# Tuning a minibinder against a Clostridium S24/S26 family peptidase

Target, an S24/S26 family peptidase from Clostridium (possibly one domain of it): MMRSAIQEELDKNGITVCTTRGDSMEPLLANRRDIVTIQKIEPGQRLKKYDVPLYRRDGGENYVLHRILKVREQDYVICGDNRWRLEYGIRDRHLVGVMTGIVRKGKEVPLDGWRYRLYVRLWCGLFPLRAFILFLRDVFGRIMRRTKR

Starting minibinder, 66 residues: SFDEEDAQEVFQRLKDFVIARRRARKSGDAEDKKEAKLAKEEIEKLWEEIIRLGEEYDGFMVVDVD

The starting binder met the target with two helices and a tail. On helix 1, Leu14 and Val18 covered a hydrophobic patch formed by target Ile15, Val17 and Ile35, while Lys15 and Arg21 made salt bridges to target Glu9 and Glu108, respectively. On helix 2, Trp47 lay against target Ile35 and Val103 through Gly106. In the tail, a short strand paired with the backbone of target Thr19 and Arg21.

Every binding verdict here was computed from a predicted structure; neither was measured. Each trial applied its swaps to the best design so far.

## Trial 1: L14F+I19V

Predicted affinity fell with L14F+I19V. Binder Leu14 had rested on target Val17 and Ile35, and binder Ile19 on target Asn13, but the variant could not be placed reliably. An aromatic ring may have crowded the patch, or the shorter valine may have lost contact.

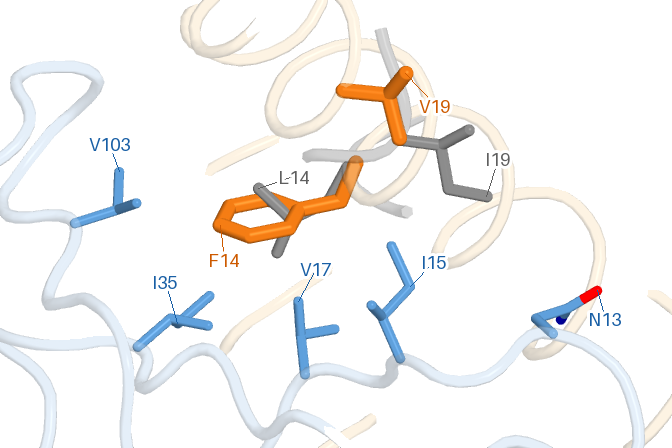
L14F+I19V near target Asn13, Val17 and Ile35, with old side chains gray, new ones orange and target residues blue. Only one of the repeated predictions is pictured each time, with dashes for its possible hydrogen bonds; some don't hold up in repeat predictions, and the text doesn't count them.

## Trial 2: L14K+M61R

The pair L14K+M61R ranked worse, and its position on the target was uncertain. Lysine brought a charge to the binder position facing hydrophobic target Val17 and Ile35. In the tail, arginine replaced a methionine that had touched the positively charged target Arg21. Either charge burial or repulsion could have been responsible.

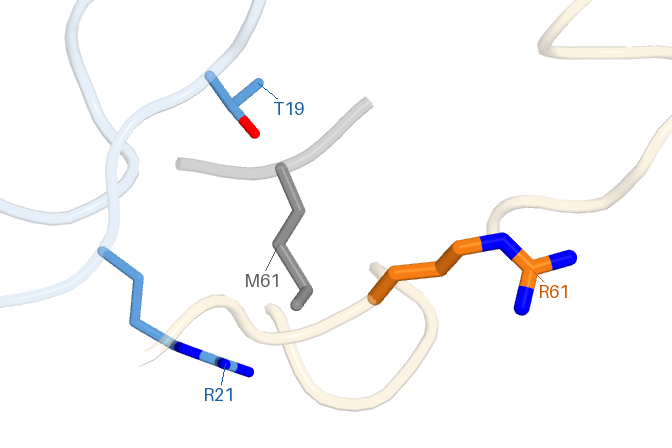
M61R beside target Thr19 and Arg21, with the variant laid onto the earlier design's pose.

## Trial 3: D66Q

D66Q left predicted binding about the same. The binder's terminal Asp66 had formed a salt bridge with target Arg83 while sitting near the like charge of target Asp23. Neutral Gln66 made a backbone hydrogen bond to that arginine instead, so the lost attraction and the relieved repulsion may have cancelled. The starting sequence remained the best design so far.

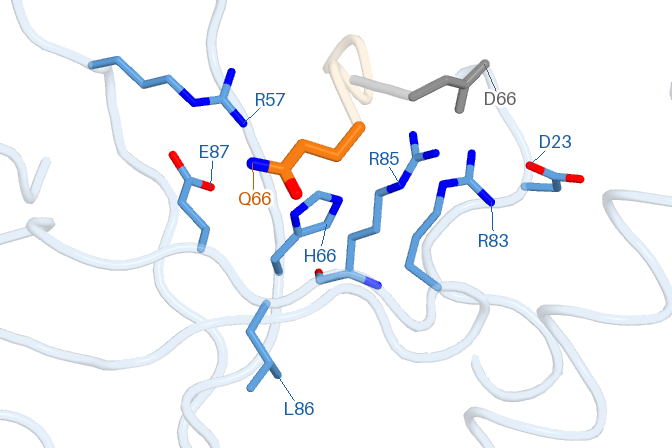
D66Q among target Asp23, Arg57, His66 and Arg83.

## Trial 4: W47N

The modelled interface improved with W47N. Binder Trp47 had spread over target Ile35 and Val103 through Gly106, whereas the small, polar Asn47 only grazed target Lys105 and Gly106. Binder Phe11, Ile50 and Ile51 gained contacts with target Val17, Gly106 and Lys105, respectively, although binder Arg25 lost its salt bridge to target Glu108. Removing the bulky ring perhaps let both helices settle more comfortably. W47N was carried forward.

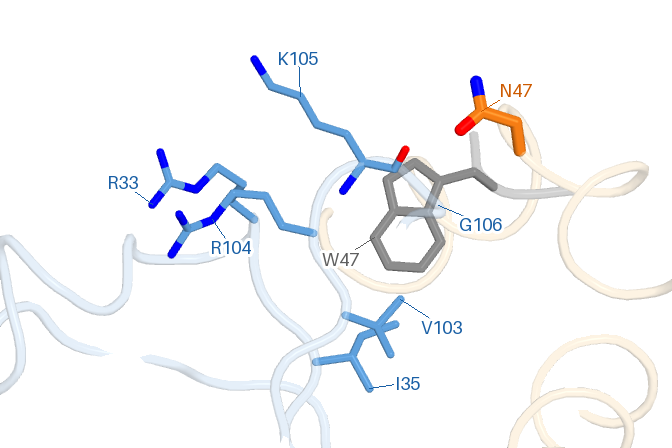
W47N beside target Ile35, Val103, Lys105 and Gly106.

## Trial 5: F11M+E55R

With F11M+E55R, predicted binding was weaker. Binder Phe11 had leaned on target Val17, which Met11 hardly reached. On helix 2, binder Glu55 had made backbone hydrogen bonds with target Arg32, but Arg55 kept only marginal contact, and neighbouring binder residues bonded there instead. Losing the ring's broad surface or bringing two arginines together may have been costly.

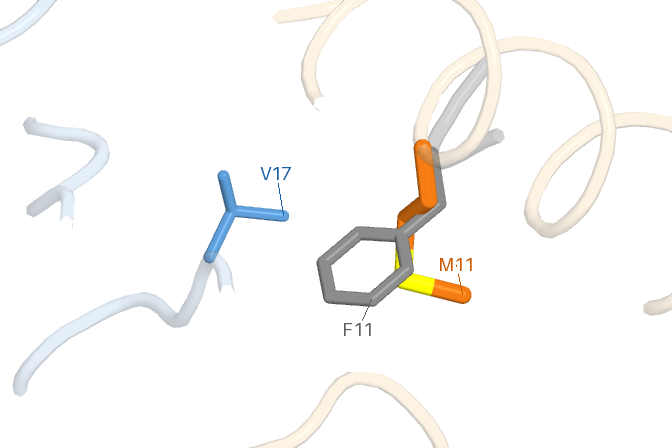
F11M next to target Val17.

## Trial 6: V18A+N47W

The V18A+N47W variant was predicted to bind worse. Binder Val18 had touched target Ile15, Val17 and Thr37, of which alanine reached only Ile15. The restored binder Trp47 regained its old contacts, while binder Ile50 and Ile51 lost theirs with target Gly106 and Lys105. That mirrored trial 4 and suggested that tryptophan contributed, leaving the cost of alanine unresolved.

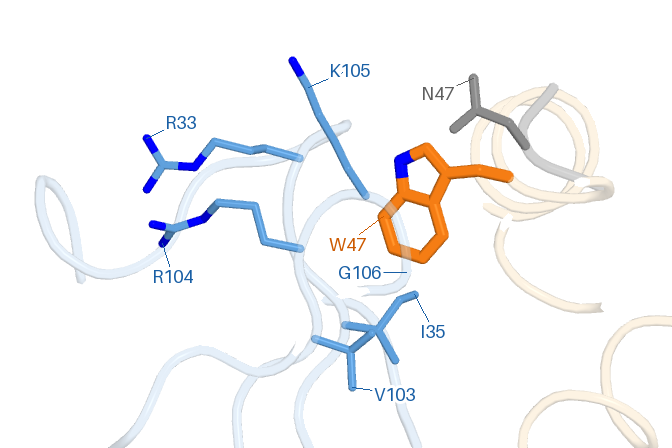
N47W near target Ile35 and Val103 through Gly106, with the old binder laid onto the new pose.

## Trial 7: N47L+D64E

Predicted affinity fell sharply with N47L+D64E, and no dependable arrangement of the complex emerged. Binder Asn47 had made little contact, but binder Asp64 had bonded to the backbone of target Arg21, hydrogen-bonded to target Ser24 and paired with target Arg83. Glutamate keeps the charge but adds a methylene, which could have misaligned that network. The hydrophobic leucine may also have contributed.

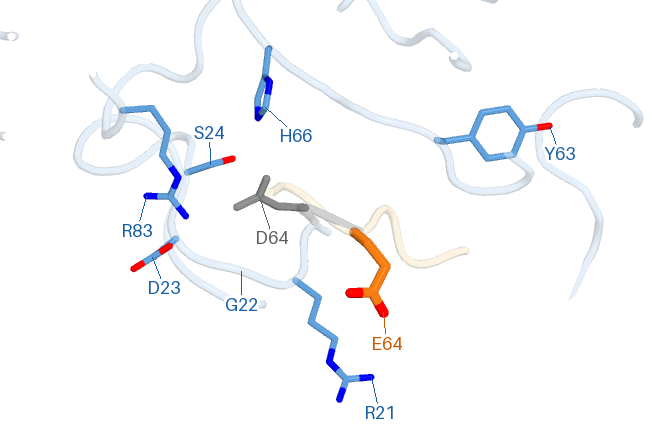
D64E among target Arg21, Asp23, Ser24 and Arg83.

## Trial 8: R21I

The single swap R21I ranked far worse. Binder Arg21, on helix 1, had lain against target Glu108 and formed a salt bridge with it. Isoleucine offers neither the reach nor the charge, and the variant had no trustworthy placement. The charge pair therefore probably helped to position the helix.

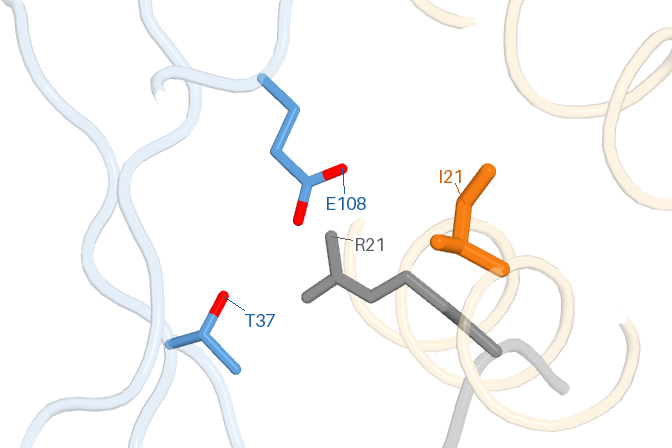
R21I near target Thr37 and Glu108.

## Trial 9: L53K+D66N

Under L53K+D66N, the modelled interface deteriorated. Binder Leu53 on helix 2 had covered target Ile35, whereas Lys53 found no lasting partner. At the binder's end, Asn66 made a hydrogen bond to target Arg83 in place of a salt bridge. Neutralizing position 66 had mattered little in trial 3, so the lost hydrophobic contact was the likelier cause, though it was not tested alone.

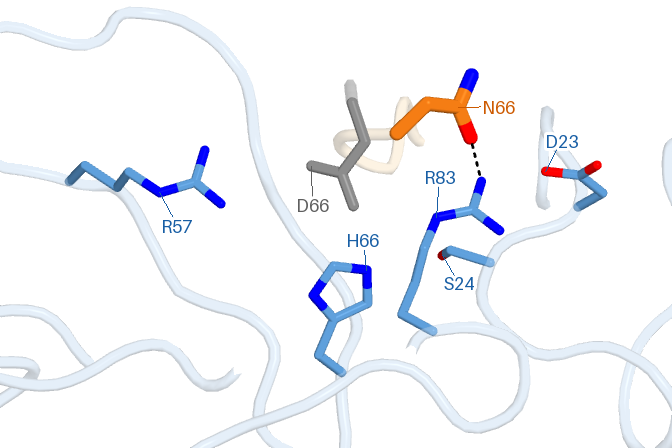
D66N near target Asp23, Ser24 and Arg83.

## Trial 10: Y57L+V65S

Y57L+V65S made predicted binding much weaker and left the binder's location unresolved. In the loop after helix 2, binder Tyr57 had made backbone hydrogen bonds with target Thr19 and Arg21, while binder Val65 had only brushed target Arg57 and Val64. Leucine may have reshaped the loop, or polar serine may have unsettled the tail, but the contacts could not distinguish these possibilities.

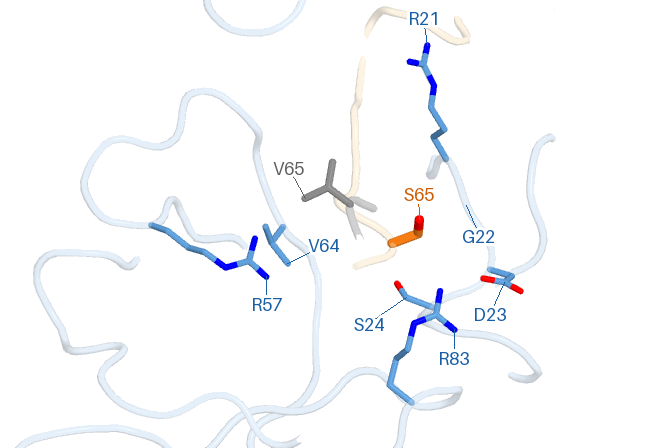
V65S with target Arg21, Ser24, Arg57 and Val64.

## Trial 11: K15A+M61F

The design carrying K15A+M61F was predicted to bind far worse. Alanine removed the charge with which binder Lys15 had paired with target Glu9. Phenylalanine put a rigid ring where flexible binder Met61 had lain along target Thr19 and Arg21. Either change could have hurt, and the modelled complex was too uncertain to show new contacts.

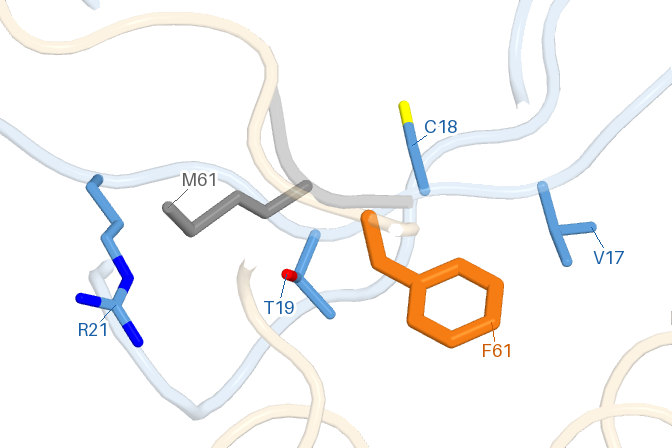
M61F alongside target Val17, Cys18, Thr19 and Arg21.

## Trial 12: F11V+I19P

F11V+I19P brought a steep fall in predicted affinity, with no well-defined binding mode. Binder Phe11 had contacted target Val17, and binder Ile19 had contacted target Asn13 and Ile15. Proline lacks the backbone amide hydrogen that a helix uses for bonding, so it may have distorted helix 1. Valine also has less reach than phenylalanine and is a relatively poor helix former.

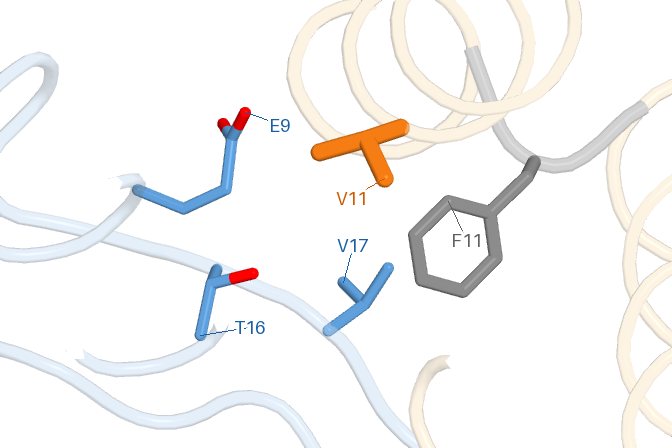
F11V near target Glu9, Thr16 and Val17.

## Trial 13: I43L+V62T

Predicted affinity rose sharply with I43L+V62T. Binder position 43, on helix 2, had no persistent target contact before or after. Binder Val62 had paired with the backbone of target Thr19 and Arg21 and rested against target Leu54 and Leu65. Thr62, similar in shape but bearing a hydroxyl, hydrogen-bonded to target Thr19 instead.

The tail appeared to have shifted register. Binder Val63 now paired with target Thr19 and Arg21, binder Phe60 gained backbone bonds to target Ser4 and Ala5, and binder Met61 reached target Thr16. Threonine may have favored this arrangement by leaving the hydrophobic site to its neighbour, although an indirect effect of Leu43 could not be excluded. Both swaps joined W47N in the best design so far.

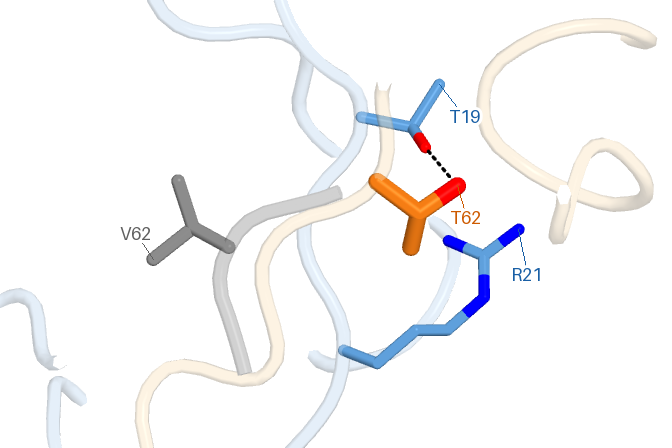
V62T beside target Thr19 and Arg21, with the old binder laid onto the new pose.

## Trial 14: G59S+V65A

The modelled interface deteriorated greatly with G59S+V65A. Binder Val65 had by now nestled among target Thr20, Gly22, Met25 and Leu65. Alanine kept the backbone hydrogen bonds but lost that packing, probably underfilling the pocket. Binder position 59 only skimmed target Met2 in either form, yet serine may have restricted the loop, since nearby binder Gly54 and Tyr57 lost bonds to target Arg21.

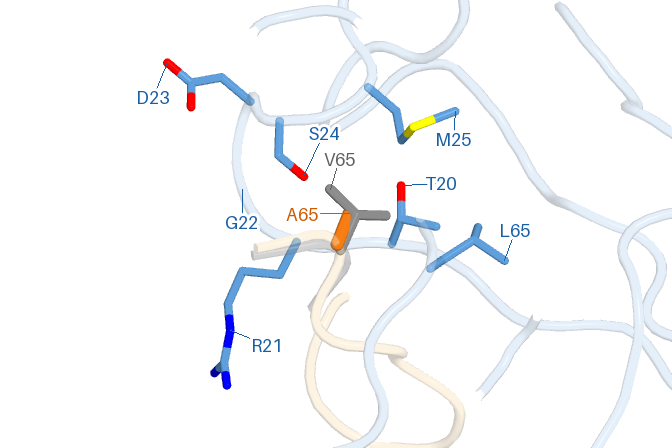
V65A among target Thr20, Gly22, Met25 and Leu65.

## Trial 15: Q8R

With Q8R, the ranking was essentially unchanged. Neither glutamine nor arginine at this helix 1 position engaged the target consistently, which may explain why the added charge was tolerated. Binder Phe60 lost a hydrogen bond to target Ser4 without evident cost. The swap was not kept.

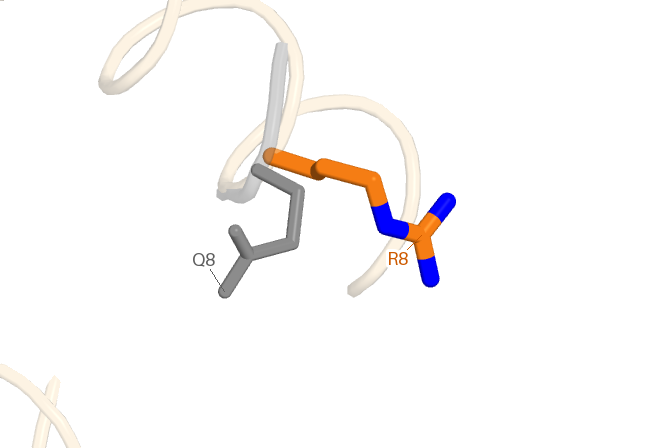
Q8R on the binder, with no target residue close enough to be drawn.

## Trial 16: I50F

I50F was predicted to bind much worse. Binder Ile50 had touched target Gly106, and the larger Phe50 reached target Val103 as well. Despite some added packing elsewhere, binder Phe17 left target Glu108, and binder Gly54 and Tyr57 lost hydrogen bonds to target Arg21 and Thr19, respectively. The ring may have wedged helix 2 out of position, gaining local contact at the expense of the overall fit.

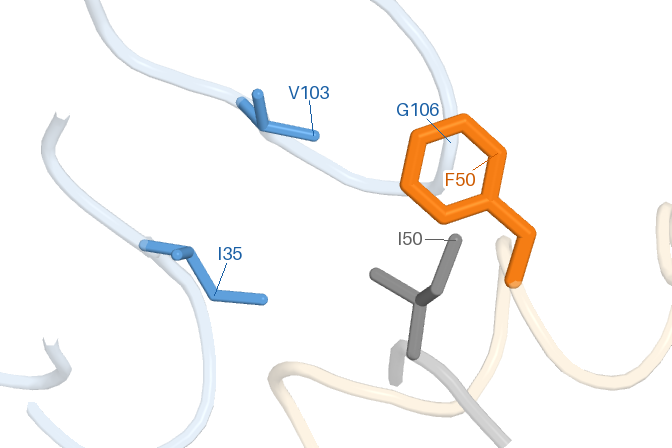
I50F near target Ile35, Val103 and Gly106.

## Trial 17: M61A

Predicted binding was weaker with M61A. Binder Met61 had fitted against target Ala5, Ile6, Glu9 and Thr16, whereas Ala61 retained only the backbone pairing with target Thr19. The adjacent binder Phe60 also lost its bonds to target Ser4 and Ala5. The long, flexible side chain thus seemed both to fill a recess and to steady the loop.

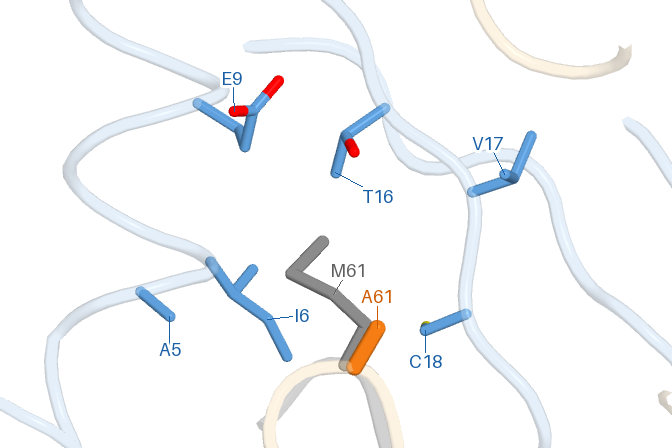
M61A among target Ala5, Ile6, Glu9 and Thr16.

## The final design and what the target wants

The best design overall came from trial 13. It carried I43L+W47N+V62T, ranked far better than the start and had a confidently predicted interface.

Final sequence: SFDEEDAQEVFQRLKDFVIARRRARKSGDAEDKKEAKLAKEELEKLNEEIIRLGEEYDGFMTVDVD

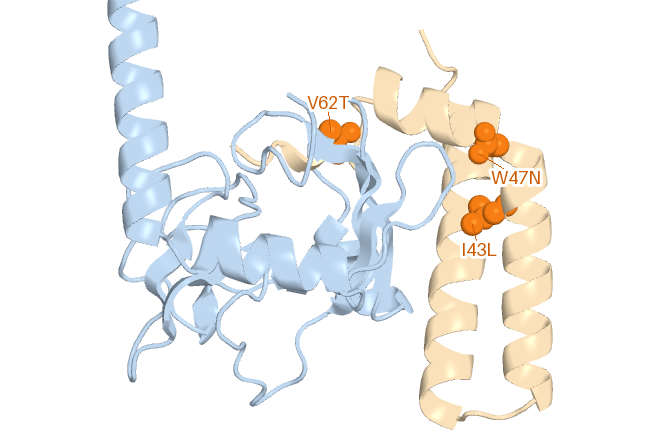
The whole final complex, with the target pale blue, the binder pale orange and side chains that differ from the start as orange spheres.

On helix 1, the predictions favor a hydrophobic face bordered by positive charges. Binder Phe11, Leu14 and Val18 cover target Ile15, Val17 and Ile35, while binder Lys15, Arg21 and Arg22 pair with target Glu9, Glu108 and Glu42, respectively. Of these binder positions, only Arg21 was tested alone. On helix 2, they favor small, polar asparagine over tryptophan at 47, isoleucine over phenylalanine at 50, and probably a hydrophobic residue at 53 against target Ile35.

In the tail, the predictions favor backbone pairing with target Thr19 and Arg21, supported by a long nonpolar side chain at binder position 61 and valines at 63 and 65. Binder Thr62 and Leu43 are favored as a pair, with their separate contributions unknown.

The clearest changes to avoid are aromatic bulk at binder positions 47 and 50, loss of the arginine at 21, and truncation at 61. Combined swaps also caution, less directly, against charge at 14 or 53, proline in helix 1, and a smaller side chain at 65.